# Mutating a minibinder against a Chromohalobacter protein

The target is a putative metallopeptidase domain-containing protein from Chromohalobacter, possibly a single domain of it.

Target sequence: MKNGVVTHLASYVARKRGDVRDKESWALKDEQLALWEADRRVWSDEVPLNADLAASLPLIPVIDDRLVTATTDGHALYFDARFSATLDTASRRYLQAHLLWHCAFGYLLPDDPEHALWHLAWDHEINSLLLQQGYALPSSSVLFFAKVTRPANEVYDWLLTHPALEQELPTDRLWQECLTSPSSRHARRDADFRLGTVDRRLTESWRAHTRMLANDYRCTQHLPIPIAKRLRDL

Starting binder, a helical design of 79 residues: SRERIERAMEDILEEVGIPEDERRQIVSEVFEQAEDSDDPDDIDEAALLIFLFMLLKNGYIDREQFNDLEARLERILED

A model of the two together, with the target as the first chain:
């Protein structure tokens, strides 16, 4: 997958005056953070499993050309406030839940150089789960109908011989991509964009946490049986 | 049983407002994707789930309708 959007952004634009940009940046971040916080509060009544999963995940708005859209390192959810401002309410709610489930599944560390293929496989499984939780997916979101109920490792193997269509692109970015994104000397950098350490202990901790919470919700209307079965096998 | 589940799928497509001239093609595409899934155990079960997820993703049904239709189609498969 190519990073054409990043190369079209003002990655080559000269620096702007800090005073005006700082005030506008702060206001945009504050506004978008309030929206993401409000979206999260809906979970307590409608999707309490998500509320419990998110309890240890702060929301961090940034304006940083390395991010472009949104990501997670398993310690926080990061979103570019400019990108967030382009989203309608359904897309914004989807994106936060999508990032949450990257954490919950431990889908943070692809094991090999096929990062993009693993990203597609992970997003497929997450998006299938979100549909069952009642989310509306953006029309371009990754979902391979032939594999709709299959776990990501099976989807990854299938994708090796079934190339993805261009309309099936991730809306988020893996945190590793944000470390190596191209930038100009005048690209916007945000000190709040401070990705933490991601290792196998973190991913295993998330999977164990998710299994525990899924067990607490079993036999309730808040955890559909197919989802509960999948989460037990994490 | 394939003919019965295909007819049930067409009935559901009518219920959600899909024009008659599109229904058989949609059902045919669903079964093509089920065969492409590499799940040799039960093509009809795979098609059932692909069909319902397609309707859900495209906004023709909500989650409550998904559950009701799943039960309806599963009963047809149990013959």
């Amino acid at each position: 997958m190519k990073n054409g959007v990043v190369t079209h952004l003002a990655s080559y634009v000269a620096r702007k005056r800090g005073d005006v940009r700082d005030k506008e940046s702060w206001a945009l971040k504050d506004e978008q953070l309030a929206l993401w916080e409000a979206d999260r509060r809906v979970w307590s009544d409608e999707v309490p499993l998500n509320a419990d999963l998110a309890a240890s995940l702060p929301l961090i708005p940034v304006i940083d050309d390395r991010l472009v859209t949104a990501t997670t390192d398993g310690h926080a959810l990061y979103f570019d406030a400019r990108f967030s401002a382009t989203l309608d309410t359904a897309s914004r709610r989807y994106l936060q839940a999508h990032l949450l489930w990257h954490c919950a599944f431990g889908y943070l560390l692809p094991d090999d150089p096929e990062h993009a293929l693993w990203h597609l496989a992970w997003d497929h499984e997450i998006n299938s789960l979100l549909l069952q939780q009642g989310y509306a997916l953006p029309s371009s979101s990754v979902l391979f109908f032939a594999k709709v109920t299959r776990p990501a490792n099976e989807v990854y193997d299938w994708l090796l011989t079934h190339p993805a269509l261009e309309q099936e692109l991730p809306t988020d970015r893996l945190w590793q991509e944000c470390l190596t994104s191209p930038s100009s000397r005048h690209a916007r950098r945000d000190a709040d964009f401070r990705l933490g350490t991601v290792d196998r202990r973190l991913t295993e901790s998330w999977r164990a946490h998710t299994r525990m919470l899924a067990n607490d919700y079993r036999c309730t209307q808040h955890l559909p049986i197919p989802i509960a079965k999948r989460l037990r096998d994490l | 049983s394939r003919e019965r589940i295909e007819r049930a799928m067409e009935d559901i497509l009518e219920e959600v407002g899909i024009p008659e001239d599109e229904r058989r093609q949609i059902v045919s595409e669903v079964f093509e994707q089920a065969e492409d899934s590499d799940d040799p155990d039960d093509i009809d079960e795979a098609a059932l789930l692909i069909f319902l997820f397609m309707l859900l993703k495209n906004g023709y049904i909500d989650r409550e309708q998904f559950n009701d239709l799943e039960a309806r189609l599963e009963r047809i498969l149990e013959d």

The site spans a helical stretch around Leu131 and Gln132, a loop running through Phe145, Ala146 and Val148, and nearby Trp158. Below, residues numbered above 100 are the target's, and the rest are the binder's.

Every structure and binding change here is a computational prediction, unconfirmed by measurement. Each trial mutates the template, the best design so far, and is compared with it.

## Ser37→Thr and Asp39→Ala

Ser37, in the binder's second helix, rests on Ala146 and hydrogen-bonds through its backbone to Lys147. Asp39, in a loop, has no steady target contact. Do these mutations do anything to binding?

Yes, they are predicted to weaken it, and no reliable pose emerges. Threonine's extra methyl may crowd the target loop, though losing Asp39 could also matter.

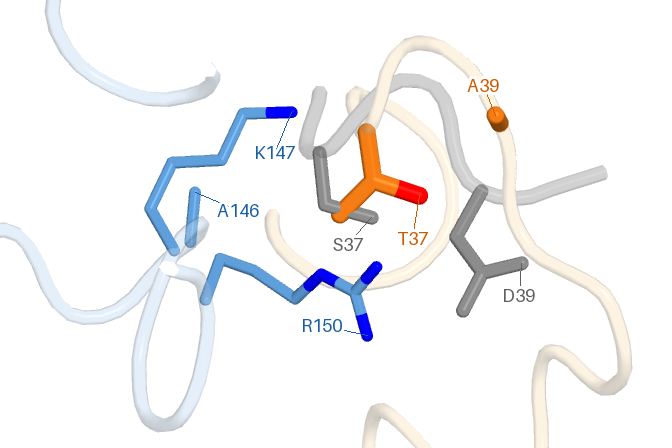
Ser37→Thr and Asp39→Ala near Ala146 and Lys147, with old side chains gray, new ones orange and target residues blue. Throughout, dashed lines are the polar contacts of just the one model drawn; a bond that most other predictions lack is treated as absent in the text.

## Phe53→Glu and Arg63→Gln

Phe53, in the third helix, lies against Leu131, Gln132 and Val148, while Arg63, in the fourth, grazes Gln132, Gln133, Gly134 and Pro224. Would you expect this pair to loosen the binder's hold?

Yes, the modelled hold loosens sharply, leaving the binder's placement uncertain. Burying a carboxylate in a largely nonpolar patch is probably costly, although the mutations are not tested separately.

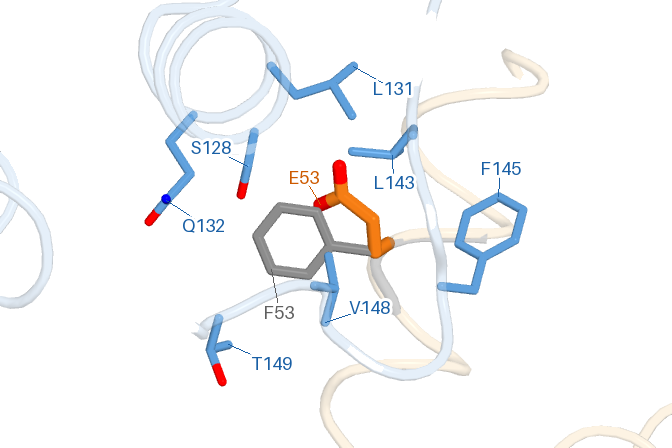
Phe53→Glu among Leu131, Gln132 and Val148, overlaid on the template's pose.

## Ile50→Leu and Phe53→Gln

Ile50 leans on Phe145, one helical turn from where Phe53 meets Leu131, Gln132 and Val148. With both replaced, would you call the binder stronger or weaker?

Much weaker, by prediction, with no dependable pose. Glutamine avoids a charge but still gives up the ring's broad nonpolar face, and leucine's different branching may add to the loss.

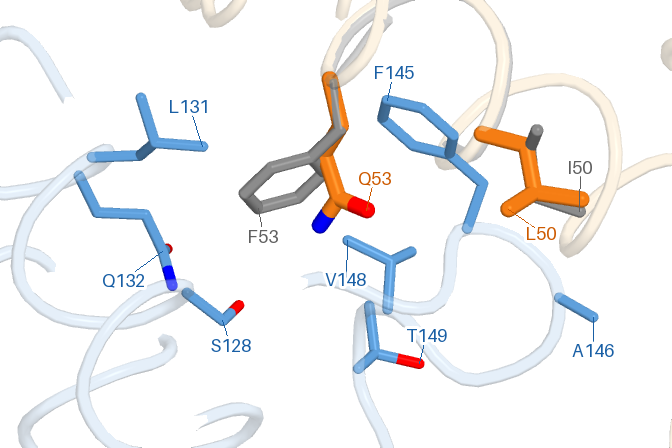
Ile50→Leu and Phe53→Gln near Phe145 and Val148, overlaid on the template's pose.

## Phe53→Tyr and Lys57→Gln

Beside Phe53 and its patch, Lys57 stretches over Leu131, Leu143 and Phe145 and hydrogen-bonds to the backbone of Ser139. Do these mutations improve, impair or maintain binding?

They likely impair it, and the computed pose becomes unreliable. Tyrosine's hydroxyl may lack room or a partner, while glutamine offers less of the hydrocarbon stalk that lysine lays across nonpolar residues.

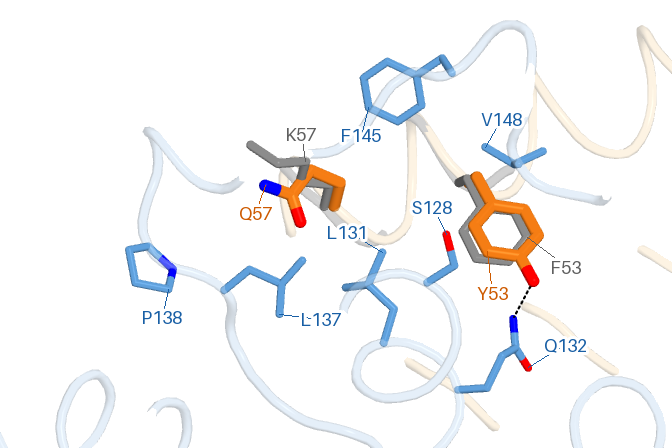
Phe53→Tyr and Lys57→Gln near Leu131, Gln132 and Phe145.

## Gln33→Met and Leu56→Phe

Gln33, in the second helix, hydrogen-bonds to the backbone of Ala146, and Leu56, in the third, touches Leu131. Does this pair affect binding at all?

Yes, predicted binding falls steeply, and no convincing complex forms. Methionine cannot replace glutamine's hydrogen bonding, and a rigid ring may fit poorly beside Leu131. Either could be responsible.

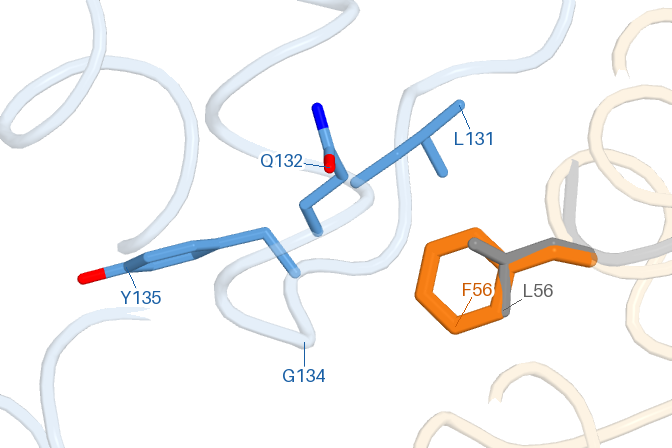
Leu56→Phe near Leu131 and Gln132, overlaid on the template's pose.

## Gln33→Glu and Leu49→Asn

Gln33 bonds to the Ala146 backbone, and Leu49, in the third helix, sits against Thr149. Would you expect these mutations to loosen the hold?

No, the predicted hold tightens, and this becomes the template. Glu33 keeps the hydrogen bond and adds packing against Phe145 and Ala146, while Asn49 still meets Thr149. Elsewhere, Ile50 reaches Ala146, Phe53 reaches Thr149, and Arg63 bonds to the Gln133 backbone. The binder seems to settle more closely, though neither mutation can be credited alone.

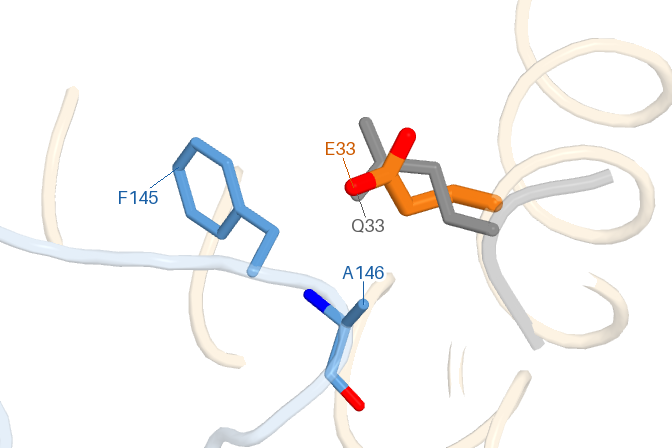
Gln33→Glu beside Phe145 and Ala146.

## Asp36→Met and Ser37→Met

Asp36 hydrogen-bonds through its backbone to Trp158, and neighboring Ser37 meets Ala146 and Lys147. Would two methionines make a stronger or weaker binder?

A far weaker one is predicted, with no trustworthy pose. Backbone bonds require close approach, which a long side chain at 37 may prevent. The role of Met36 is unresolved.

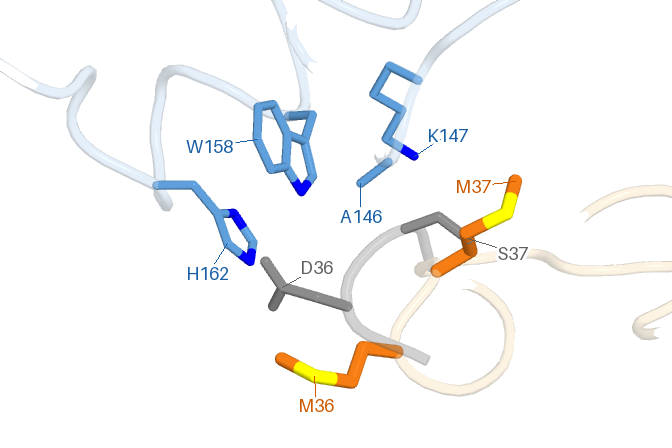
Asp36→Met and Ser37→Met near Ala146, Lys147 and Trp158.

## Phe53→Asn

In the current template, Phe53 is surrounded by Ser128, Gln132, Phe145, Val148 and Thr149. Does asparagine here improve, impair or maintain binding?

It likely impairs binding severely, and the model cannot place the binder reliably. This mutation stands alone, so the loss traces to position 53. A small polar amide probably leaves empty much of the space the ring fills.

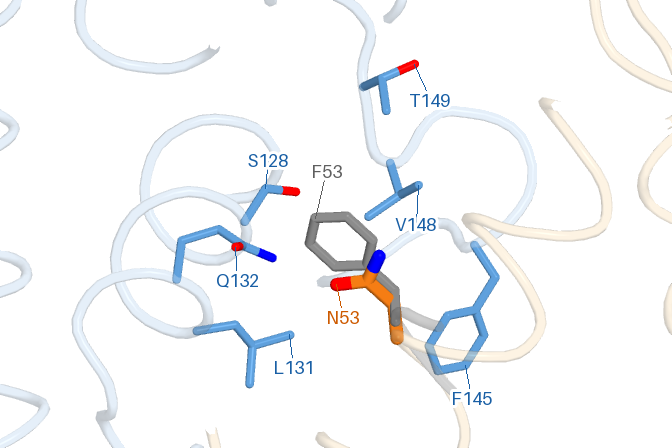
Phe53→Asn amid Ser128, Gln132, Phe145 and Val148.

## Asn58→Tyr and Ala71→Val

Neither Asn58, in the third helix, nor Ala71, in the fourth, makes steady contact with the target. Does changing them do anything to binding?

Yes, it strengthens predicted binding, and both mutations join the template. Tyr58 settles against Phe145 and Phe66 picks up Gln132, while Val71 stays off the target. Added aromatic packing is a plausible cause, but valine could also contribute through the binder's fold.

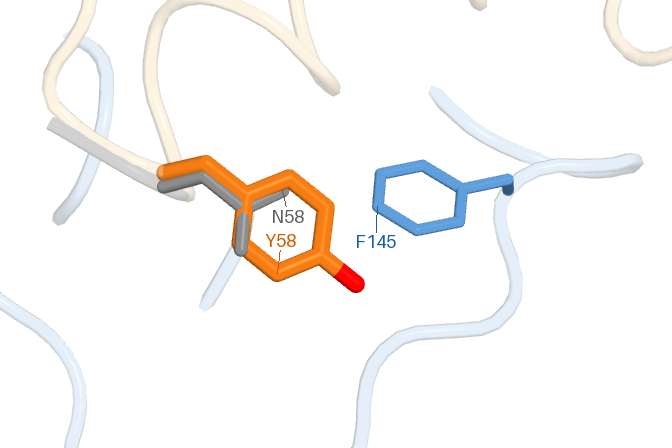
Asn58→Tyr beside Phe145.

## Phe53→Tyr and Lys57→Ile

Phe53 contacts Ser128, Gln132, Phe145 and Val148, and Lys57 lies across Leu131 and Phe145. Would you expect this pair to loosen the hold?

Yes, the computed hold is much looser and the pose doubtful. Isoleucine is nonpolar, but lacks lysine's reach and charged tip. Both Tyr53 variants also replace Lys57, so tyrosine's own effect remains unknown.

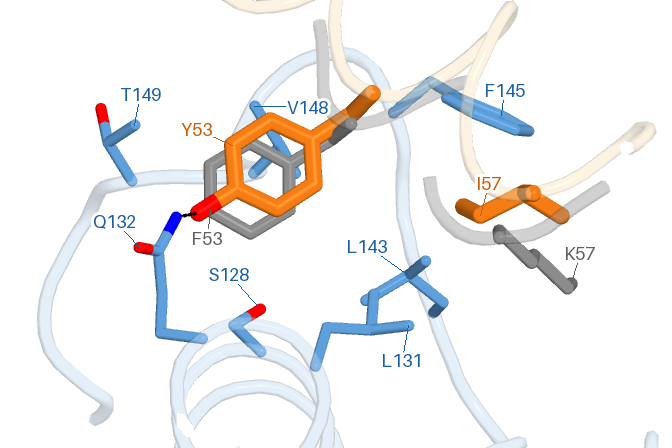
Phe53→Tyr and Lys57→Ile near Leu131, Phe145 and Val148.

## Asp36→Leu and Met54→Ile

Asp36 has its backbone bond to Trp158, and Met54, in the third helix, touches Phe145. Would the mutated binder be stronger or weaker?

Stronger, according to the prediction, so it takes over as the template. Leu36 and Ile54 keep those contacts, although Asp38 stops packing against Trp158. The contacts do not explain the gain. Leucine may suit the tryptophan's surroundings better than a charge does, or isoleucine may fit Phe145 more snugly.

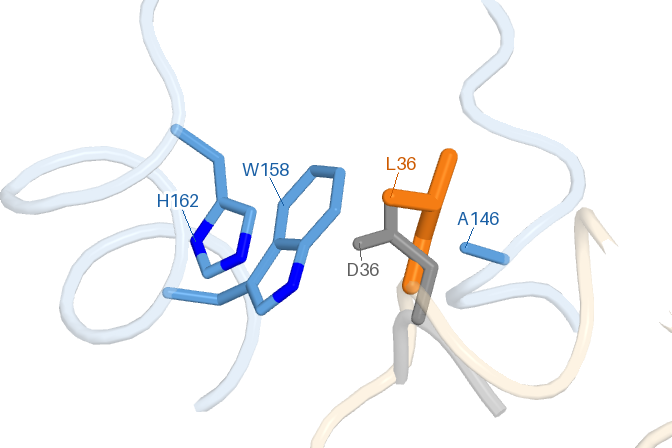
Asp36→Leu near Ala146, Trp158 and His162.

## Phe53→Lys and Lys57→Asn

Phe53 and Lys57 flank Phe145, with the ring also meeting Ser128, Gln132 and Val148, and the lysine Leu131. Do these mutations improve, impair or maintain binding?

They likely impair it greatly, leaving no credible modelled pose. A positive charge seems no better a substitute for the ring than a negative one, and asparagine is probably too short to cover Lys57's contacts.

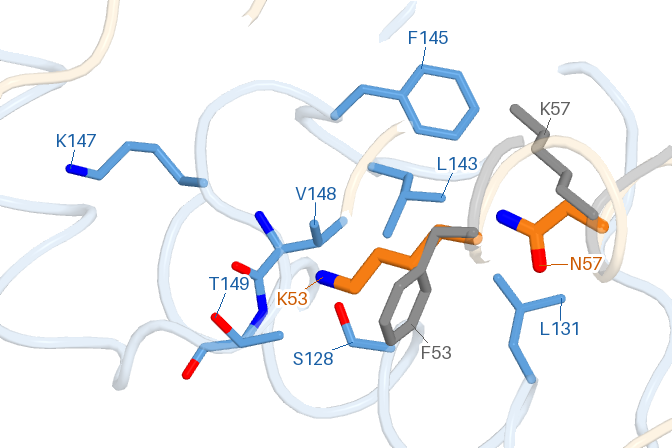
Phe53→Lys and Lys57→Asn near Leu131, Phe145 and Val148, overlaid on the template's pose.

## Ile50→Leu and Leu56→Ile

Ile50 rests on Phe145 and Ala146, and Leu56 on Leu131. Does exchanging these isomers do anything to binding?

Yes, predicted binding weakens drastically, and the pose is no longer dependable. Size and hydrophobicity are conserved, so branching probably matters at one or both positions, for the interface or the helix itself.

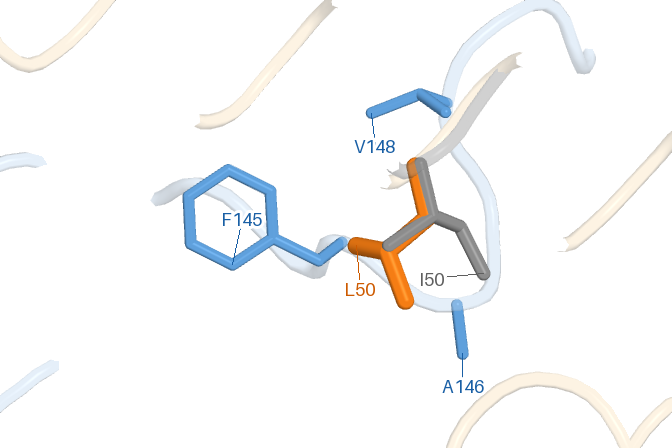
Ile50→Leu near Phe145, Ala146 and Val148, overlaid on the template's pose.

## Glu70→Tyr

Glu70, in the fourth helix, only brushes Pro226. Would you expect tyrosine to loosen the hold?

No, the predicted hold is about the same, and the template keeps Glu70. Tyr70 lies against Ile225 and Pro226 and hydrogen-bonds to Lys229. These contacts may be too exposed at the interface's rim to add much.

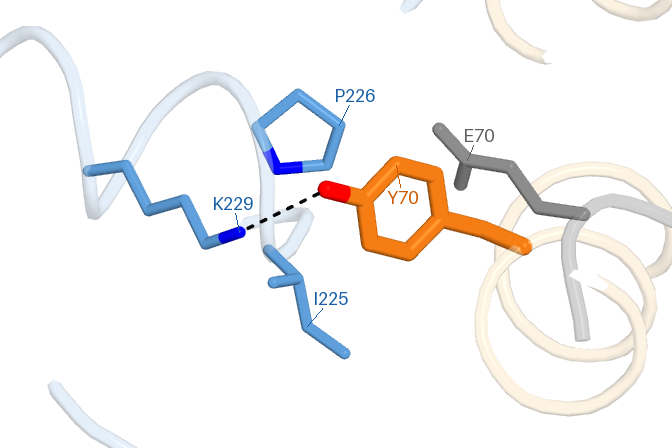
Glu70→Tyr near Ile225, Pro226 and Lys229.

## Ser37→Trp

Ser37 nestles against Ala146, with its backbone bonded to Lys147. Would tryptophan here make a stronger or weaker binder?

A much weaker one, as modelled. Trp37 keeps serine's contacts and reaches Trp158 and His162, but Glu33 loses its Phe145 packing and Ala146 bond, and Leu36 loses its bond to Trp158. The bulky ring appears to pry the second helix away, consistent with the earlier threonine and methionine variants.

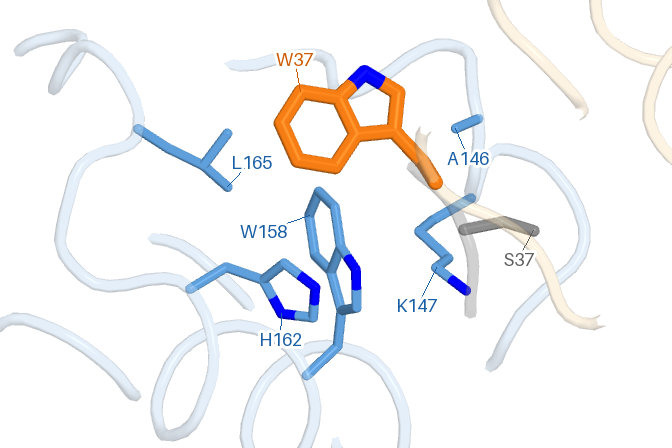
Ser37→Trp among Ala146, Lys147, Trp158 and His162.

## Leu36→Val and Ile54→Ala

Leu36 bonds through its backbone to Trp158, and Ile54 touches Phe145. Do these smaller side chains improve, impair or maintain binding?

They likely impair it, by prediction. Both contacts persist in the model, and Phe53 even gains Thr149, so the contact pattern offers no explanation. Alanine may cover less of Phe145, and valine is less comfortable in a helix than leucine.

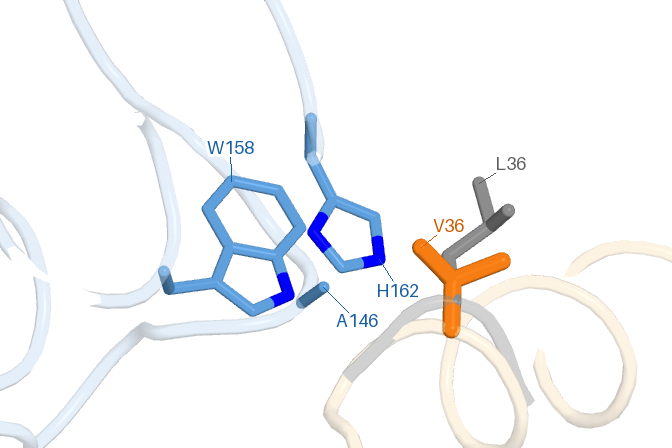
Leu36→Val near Ala146, Trp158 and His162.

## Leu56→Gln and Tyr58→Trp

Leu56 sits against Leu131, and Tyr58 against Phe145. Does this pair make any difference to binding?

Yes, it is predicted to weaken binding greatly. Gln56 still touches Leu131 and bonds to its backbone, but Trp58 has no steady target contact. Ile50 leaves Ala146, Phe53 trades Ser128 for Leu131, and Lys57 shifts from Leu131 to Leu137 and Ser139. The third helix seems to slip, and new hydrogen bonds apparently cannot repay the lost packing.

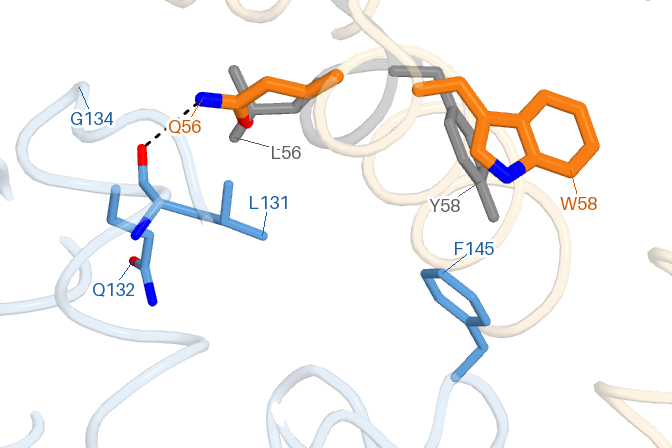
Leu56→Gln and Tyr58→Trp near Leu131 and Phe145.

## Ala8→Val

Ala8, in the first helix, has no steady contact with the target. Would you expect valine to loosen the hold?

No, the computed hold tightens, and the mutation enters the template. Val8 also stays off the target, yet Lys57 gains packing against Leu137 and Leu143, while Glu33 loses its packing against Ala146. The effect is presumably indirect, perhaps a change in how the binder's helices fit together.

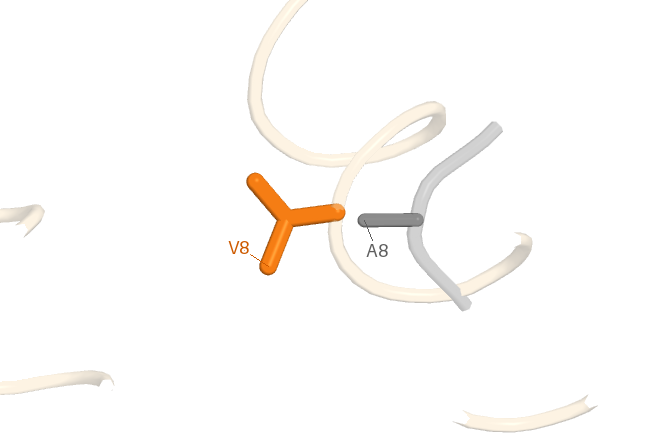
Ala8→Val, with no target residue close enough to draw.

## The resulting design

The best design carries Ala8→Val, Gln33→Glu, Asp36→Leu, Leu49→Asn, Met54→Ile, Asn58→Tyr and Ala71→Val. It is predicted to bind far better than the starting design, with a confidently modelled interface.

Final sequence: SRERIERVMEDILEEVGIPEDERRQIVSEVFEEAELSDDPDDIDEAALNIFLFILLKYGYIDREQFNDLEVRLERILED

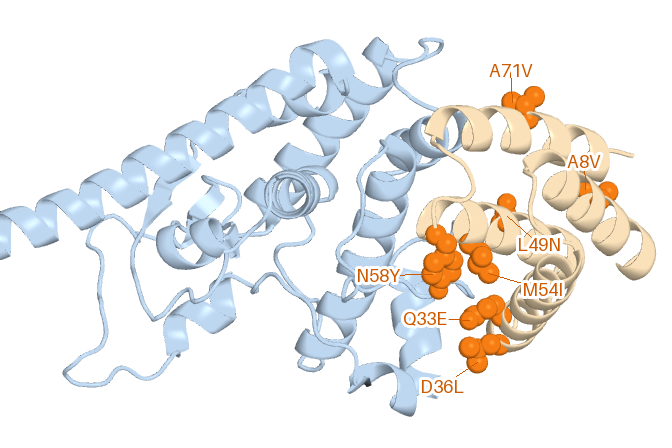
The whole final complex, with the target pale blue, the binder pale orange and side chains that differ from the start as orange spheres.

## What does this target want from a binder?

The predictions favor close nonpolar packing around the target's Phe145 and Leu131, supplied by the binder's third helix. Phenylalanine at 53 is the clearest preference, since every variant replacing it fares worse. Ile50, Ile54 and Tyr58 gather around Phe145, Leu56 covers Leu131 and Gln132, and the long Lys57 spans Leu131, Leu137, Leu143 and Phe145. Evidence for these surrounding positions comes from paired mutations, so it is less certain.

On the second helix, the predictions favor a small serine at 37, a hydrogen-bonding side chain such as glutamate at 33, and leucine at 36 beside Trp158. Polar residues suit the margins, where Asn49 meets Thr149, Asp38 bonds to His162 and Arg63 bonds to the Gln133 backbone. Valine at 8 is predicted to help without touching the target.

The models argue against polar or charged residues at 53, bulk at 37 and shorter side chains at 57. They also caution against treating leucine and isoleucine as interchangeable, or assuming that extra contacts, such as those of Tyr70 or Trp37, mean tighter predicted binding.